# Mutations in a minibinder against an Edwardsiella pili assembly chaperone domain protein

The target was the pili assembly chaperone N-terminal domain-containing protein from Edwardsiella.

Target sequence: MGYNMKTSILSVSAITAAFFMTSPNAMANFSIGQSGVVVSATTGEAHIAVKNLGSQEILLFASESEDETKAIAGRSLFMLSPPISKLKPGESQVVRIFLKDKTISKEMLGRLRFQELTSEPNNKTKTIINSSYNIAAVARPAALVENPEPWKGLKIENSNGGVSLKNDSLYVVRLMKTVKFNDSGKVKSINITNGFILPGQDIKFDTISYASLKSVEISPVSTTASILPPYTITN

Starting binder sequence: MSLVEEIAEAQREIERYLREEKNPEKKRAYGNLHRGFKYLYEKEREHHRRQGSPPAAVREMLEAHLQSFRILRDWVRDNLGS

All structures and mutation effects were inferred by computational prediction, not measured.

(1) The first step combined N23A, R28W, S68V and L80M. Binder N23 and S68 hydrogen-bonded to the target backbone at T127 and I84, respectively, while R28 met target R113 and L80 met target T125. Relative to the parent sequence, these mutations seemed to strongly disfavor predicted complex formation. No reliable pose emerged, and the parent was retained. Both hydrogen-bonding side chains had been removed, a possible cause.

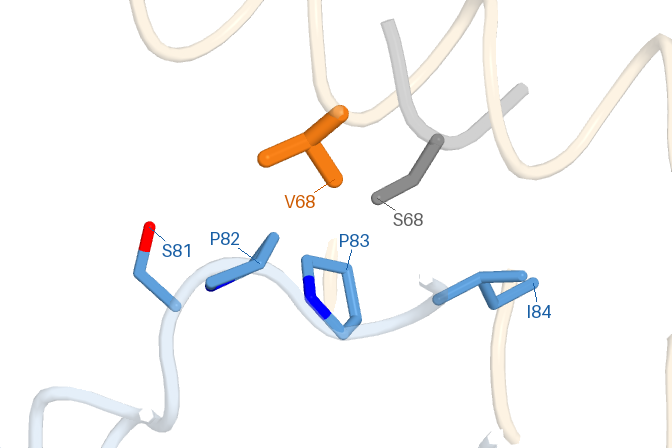
S68V overlaid on the earlier pose near target P83 and I84, with the old side chain gray, the new one orange and target residues blue. Dashes in these pictures mark polar contacts in a single prediction; some don't hold up in repeat predictions, and the text doesn't count them.

(2) L72A shortened a helix 3 leucine that rested against target I84. The variant looked like a far worse binder than the parent sequence in the prediction. Alanine only grazed I84, suggesting a loss of hydrophobic packing that a new hydrogen bond from binder N32 to target S63 could not offset.

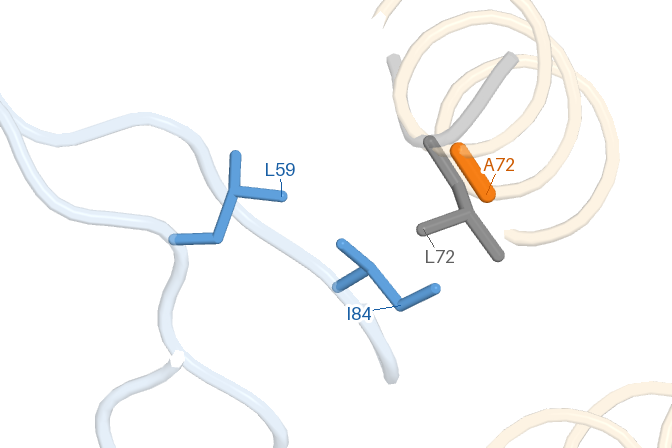
L72A beside target L59 and I84.

(3) Y39Q, A57S, M61L and S68Y were made together. Binder Y39 had contacted target M79 and K100, M61 and marginally A57 had met target F98, and S68 had lain against target P83 and I84. Predicted affinity fell sharply relative to the parent sequence. The binder adopted a different pose, in which Q39, S57 and L61 made little or no contact. Y68 still touched P83 and I84 but lacked the backbone hydrogen bond, one of several plausible causes.

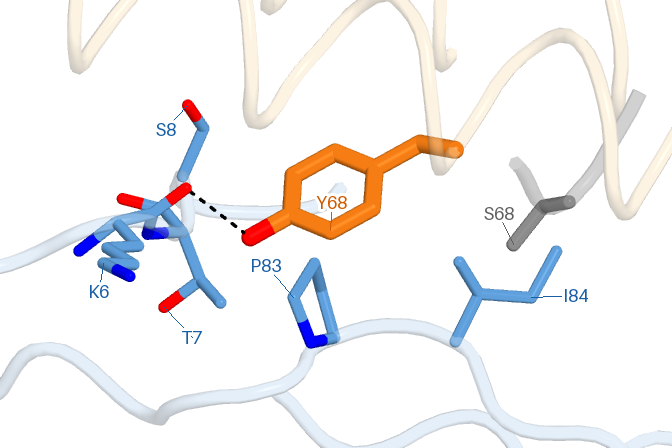
S68Y near target S8, P83 and I84, with the old binder overlaid on the new pose.

(4) This step introduced R28E, R35E, N79A and L80Q. Binder R28 had faced the like-charged target R113, R35 had formed a salt bridge with target E66, and N79 and L80 had contacted target S119 and T125. With these mutations, the binder was expected to bind about equally well, and the parent was kept. E28 gained a salt bridge to R113, perhaps balancing the loss of the E66 bridge and the hydrogen bond to S119.

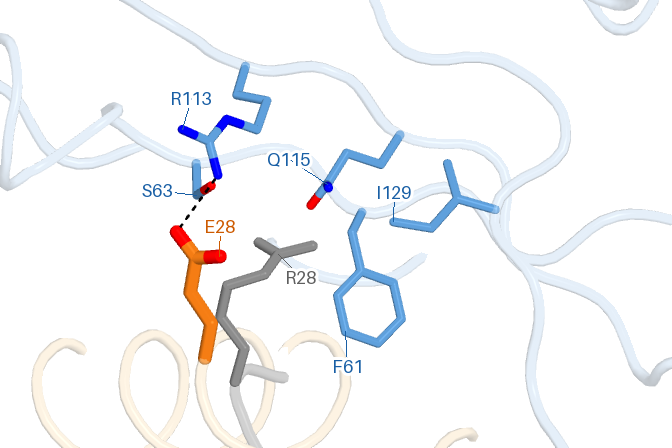
R28E among target F61, R113 and Q115.

(5) S68N alone replaced the serine bonded to the backbone of target I84. Modelling indicated a much weaker interface, with no dependable pose. Since asparagine can also form hydrogen bonds, polarity alone appeared insufficient here.

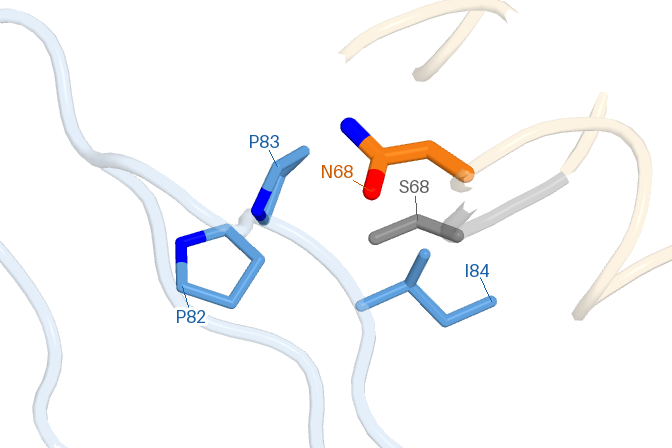
S68N beside target P82, P83 and I84.

(6) K26Y, R28D, S68E and N79Q altered binder residues that touched target T127, R113, I84 and S119, respectively. Relative to the parent sequence, the set seemed to heavily disfavor the modelled complex. The binder could not be placed with confidence. Aspartate might have complemented R113, but glutamate at position 68 probably fitted poorly against a largely nonpolar patch.

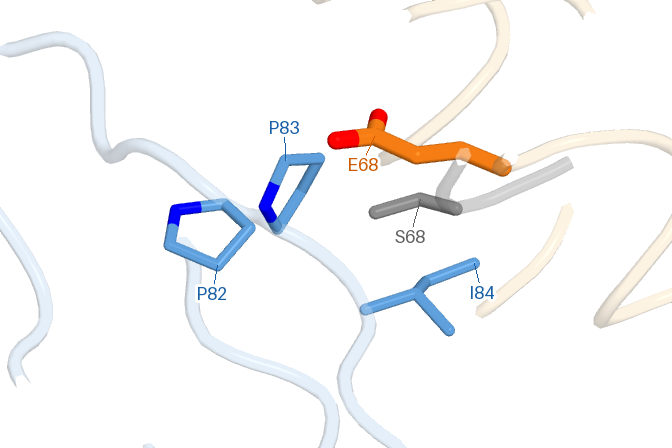
S68E next to target P82, P83 and I84.

(7) E25L, L33W, M61Q and I71H changed side chains lying against target I129, P83, F98 and S85, respectively. Computationally, the variant looked like a much poorer binder than the parent sequence, and its pose was unresolved. Crowding of P83 by tryptophan or poorer packing against F98 may have contributed, though neither was isolated.

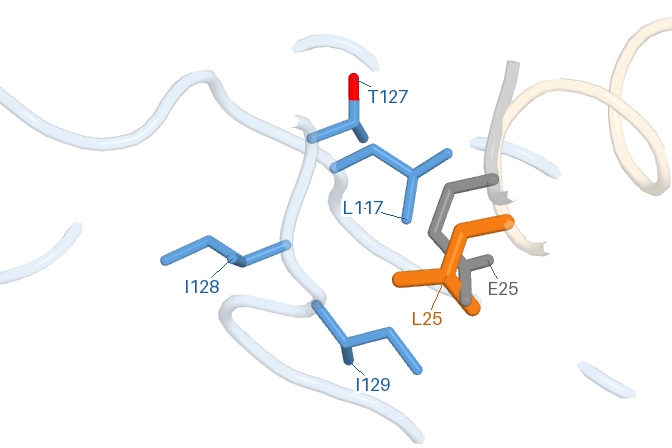
E25L near target L117, T127 and I129.

(8) S68M put a long nonpolar side chain in place of the serine beside target P83 and I84. Computed affinity dropped steeply relative to the parent sequence, and no trustworthy pose remained. Added hydrophobicity apparently could not substitute for a compact hydroxyl group able to bond to the backbone.

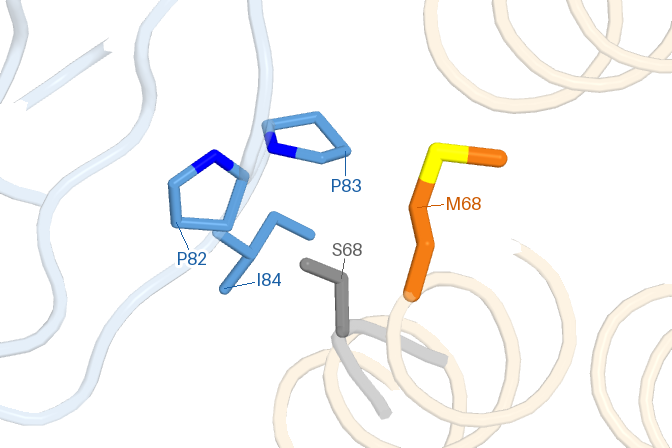
S68M overlaid on the earlier pose beside target P82, P83 and I84.

(9) H65Y enlarged a helix 3 ring that contacted target P83. With this mutation, the binder was predicted to bind about as well, and the parent stayed unchanged. Y65 kept the P83 contact and hydrogen-bonded to the backbone of target L80. Binder W75 lost contact with target L117, possibly cancelling the gain.

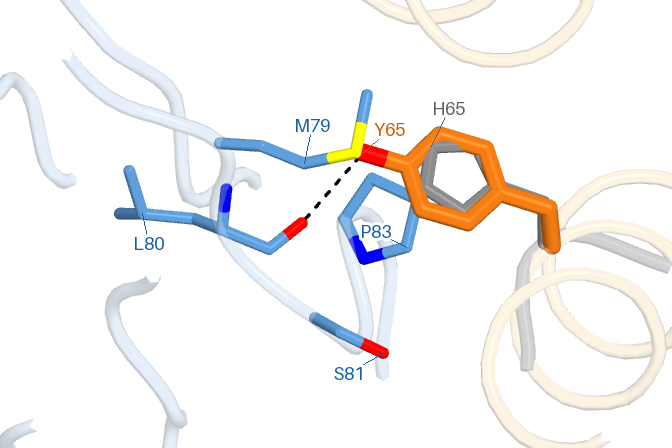
H65Y with target M79, L80 and P83.

(10) R28I, I71D, L72W and L80M replaced residues touching target R113, S85, I84 and T125, respectively. The model indicated a greatly weakened interface. W72 reached target L59, F61 and I84, and D71 met target K86, but binder L33 and A64 lost their contacts with target P83 and P82. The bulky indole may have levered the helices off these prolines, although the other mutations could have contributed.

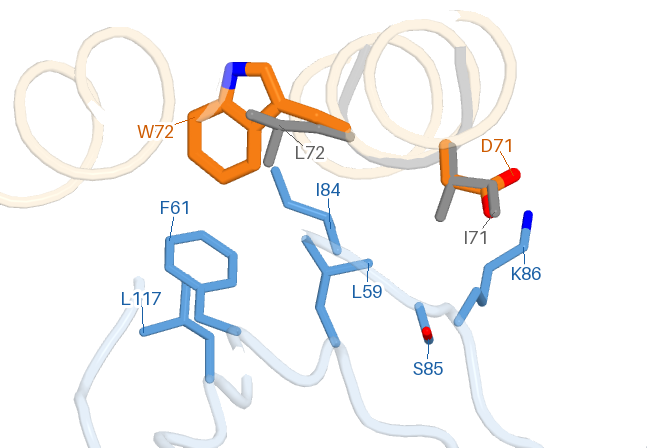
L72W and I71D among target L59, F61, I84 and K86.

(11) L80F exchanged the leucine near the end of helix 3 that leaned on target T125. Relative to the parent sequence, it seemed to leave predicted complex formation essentially unaffected and was not adopted. Phenylalanine only brushed target K124 and T125, suggesting that this position contributed little.

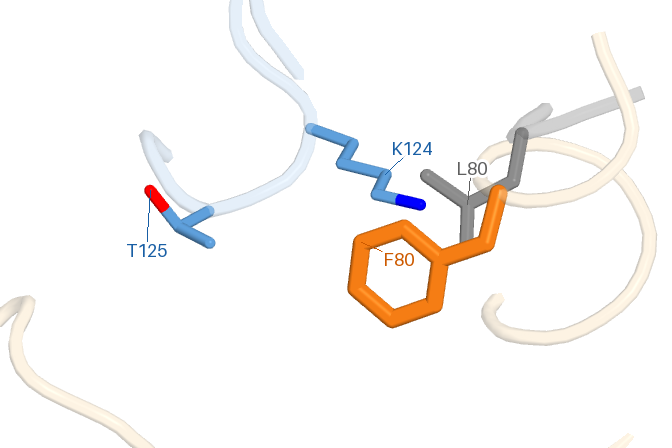
L80F beside target K124 and T125.

(12) This step combined A29F, Y39F, A57H and I71L. Binder A29 had contacted target F61, Y39 target M79 and K100, and I71 target S85, while A57 had grazed target F98. The modelled variant looked like a worse binder than the parent sequence. F39 kept its partners, H57 skimmed target R96, F29 added target L117, and L71 added target I84 and K86. These contacts did not explain the decline.

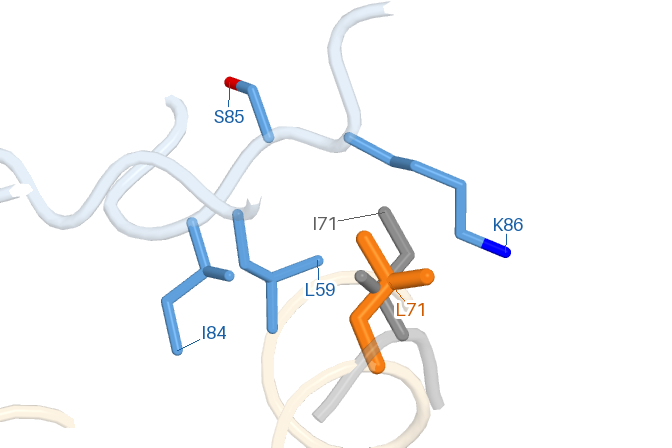
I71L near target I84, S85 and K86.

(13) N32Y replaced a helix 2 asparagine that scarcely reached target S63 and P83. Predicted affinity rose, and the variant became the parent sequence. Y32 lay against target F61, S63, E64, E66 and P83 and hydrogen-bonded to the target backbone at E64 and L80. Binder R28 also gained a hydrogen bond to S63. The ring probably filled space that asparagine had left open, with its hydroxyl anchoring it to the backbone.

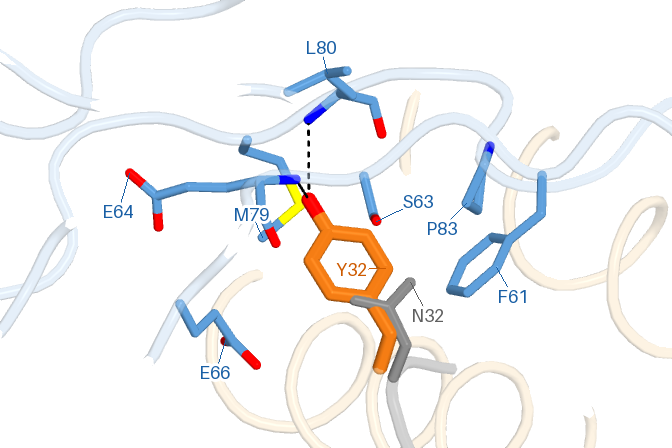
N32Y among target F61, S63, E64, E66, L80 and P83.

(14) E25D, F37L, Q51F and H65F were made together. In the parent, binder E25 hydrogen-bonded to target Q115 and H65 contacted target M79 and P83, while F37 and Q51 had no stable target partner. With these mutations, the binder was expected to bind better, and all four were carried forward. D25 and F65 preserved the earlier contacts, and binder L40 and I71 gained packing against target M79 and I84, although Y32 lost target E64 and L33 lost I84. Phenylalanine may have suited the nonpolar methionine and proline better than histidine, but its effect was not isolated.

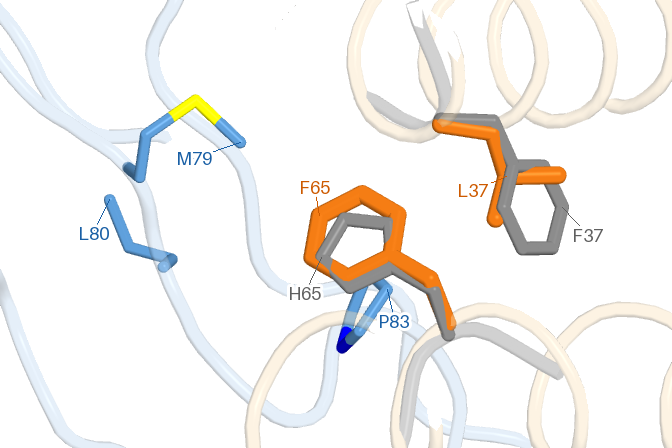
H65F and F37L with target M79, L80 and P83.

(15) Y39E placed an acid where tyrosine had rested against target M79 and K100. Modelling left the interface about as strong as before, and the mutation was not kept. E39 held both contacts and formed a salt bridge with K100, which perhaps just compensated for the lost aromatic surface.

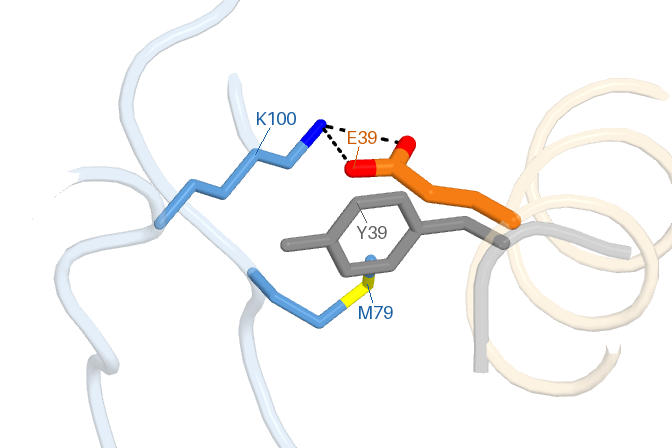
Y39E beside target M79 and K100.

(16) This step introduced R28Y, E60W, S68K and I71E. Binder R28 had contacted target F61 and Q115, E60 had formed a salt bridge with target R96, S68 had bonded to target I84, and I71 had touched target I84 and K86. Relative to the parent sequence, the mutations seemed to strongly disfavor computed complex formation. No reliable pose was found. Replacing S68 was a likely cause, possibly compounded by removing the acid opposite R96.

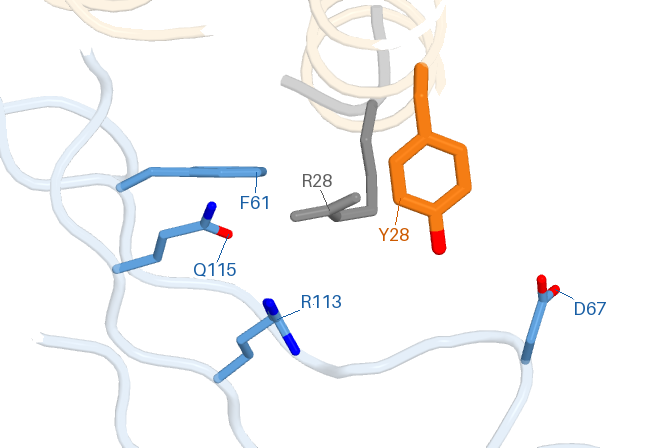
R28Y overlaid on the earlier pose near target F61, R113 and Q115.

(17) A57V, M61R, A64Y and I71M all lay in helix 3. Binder A57 had grazed target F98, M61 had met target S81 and F98, A64 target P82, and I71 target I84 and K86. In the prediction, the variant looked like a far worse binder than the parent sequence, and its placement was uncertain. Tyrosine may have crowded P82, or arginine may have been ill-suited to the F98 surface.

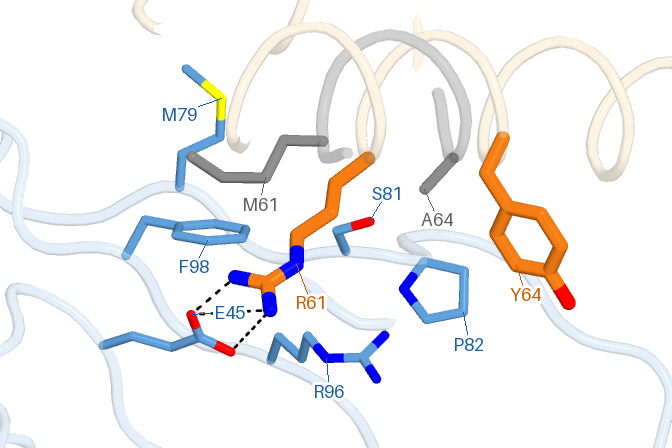
M61R and A64Y near target S81, P82, R96 and F98.

The best design came from step 14 and carried E25D, N32Y, F37L, Q51F and H65F. It had a confidently modelled interface and was predicted to bind far better than the starting design.

Final binder sequence: MSLVEEIAEAQREIERYLREEKNPDKKRAYGYLHRGLKYLYEKEREHHRRFGSPPAAVREMLEAFLQSFRILRDWVRDNLGS

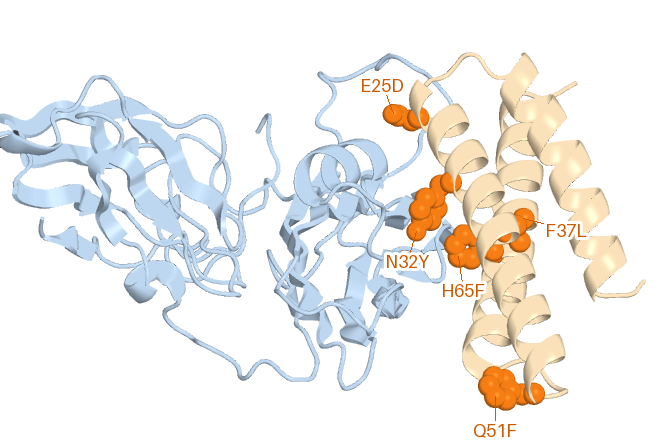
The final complex, with the target pale blue, the binder pale orange and side chains differing from the start as orange spheres.

Overall, the predictions favored binder helices 2 and 3 fitting closely around target M79 to I84 and the nearby F61. The clearest preferences were tyrosine at binder position 32 and serine at 68, each combining packing with a hydrogen bond to the target backbone. Leucine was favored over alanine at 72 in the starting design. Position 65 accepted several aromatic rings, with phenylalanine present in the best design.

That design also retained small alanines at 29 and 64 and hydrophobic L33, L40, M61, I71 and W75, with R35 and E60 pairing with target E66 and R96, although none was tested singly. Binder position 39 tolerated glutamate, and position 80 tolerated phenylalanine. The predictions argued against enlarging S68, whether with a polar or a nonpolar side chain, and, less certainly, against bulky aromatics at binder positions 33, 64 and 72, where they risked disturbing the fit around the target's P82 and P83.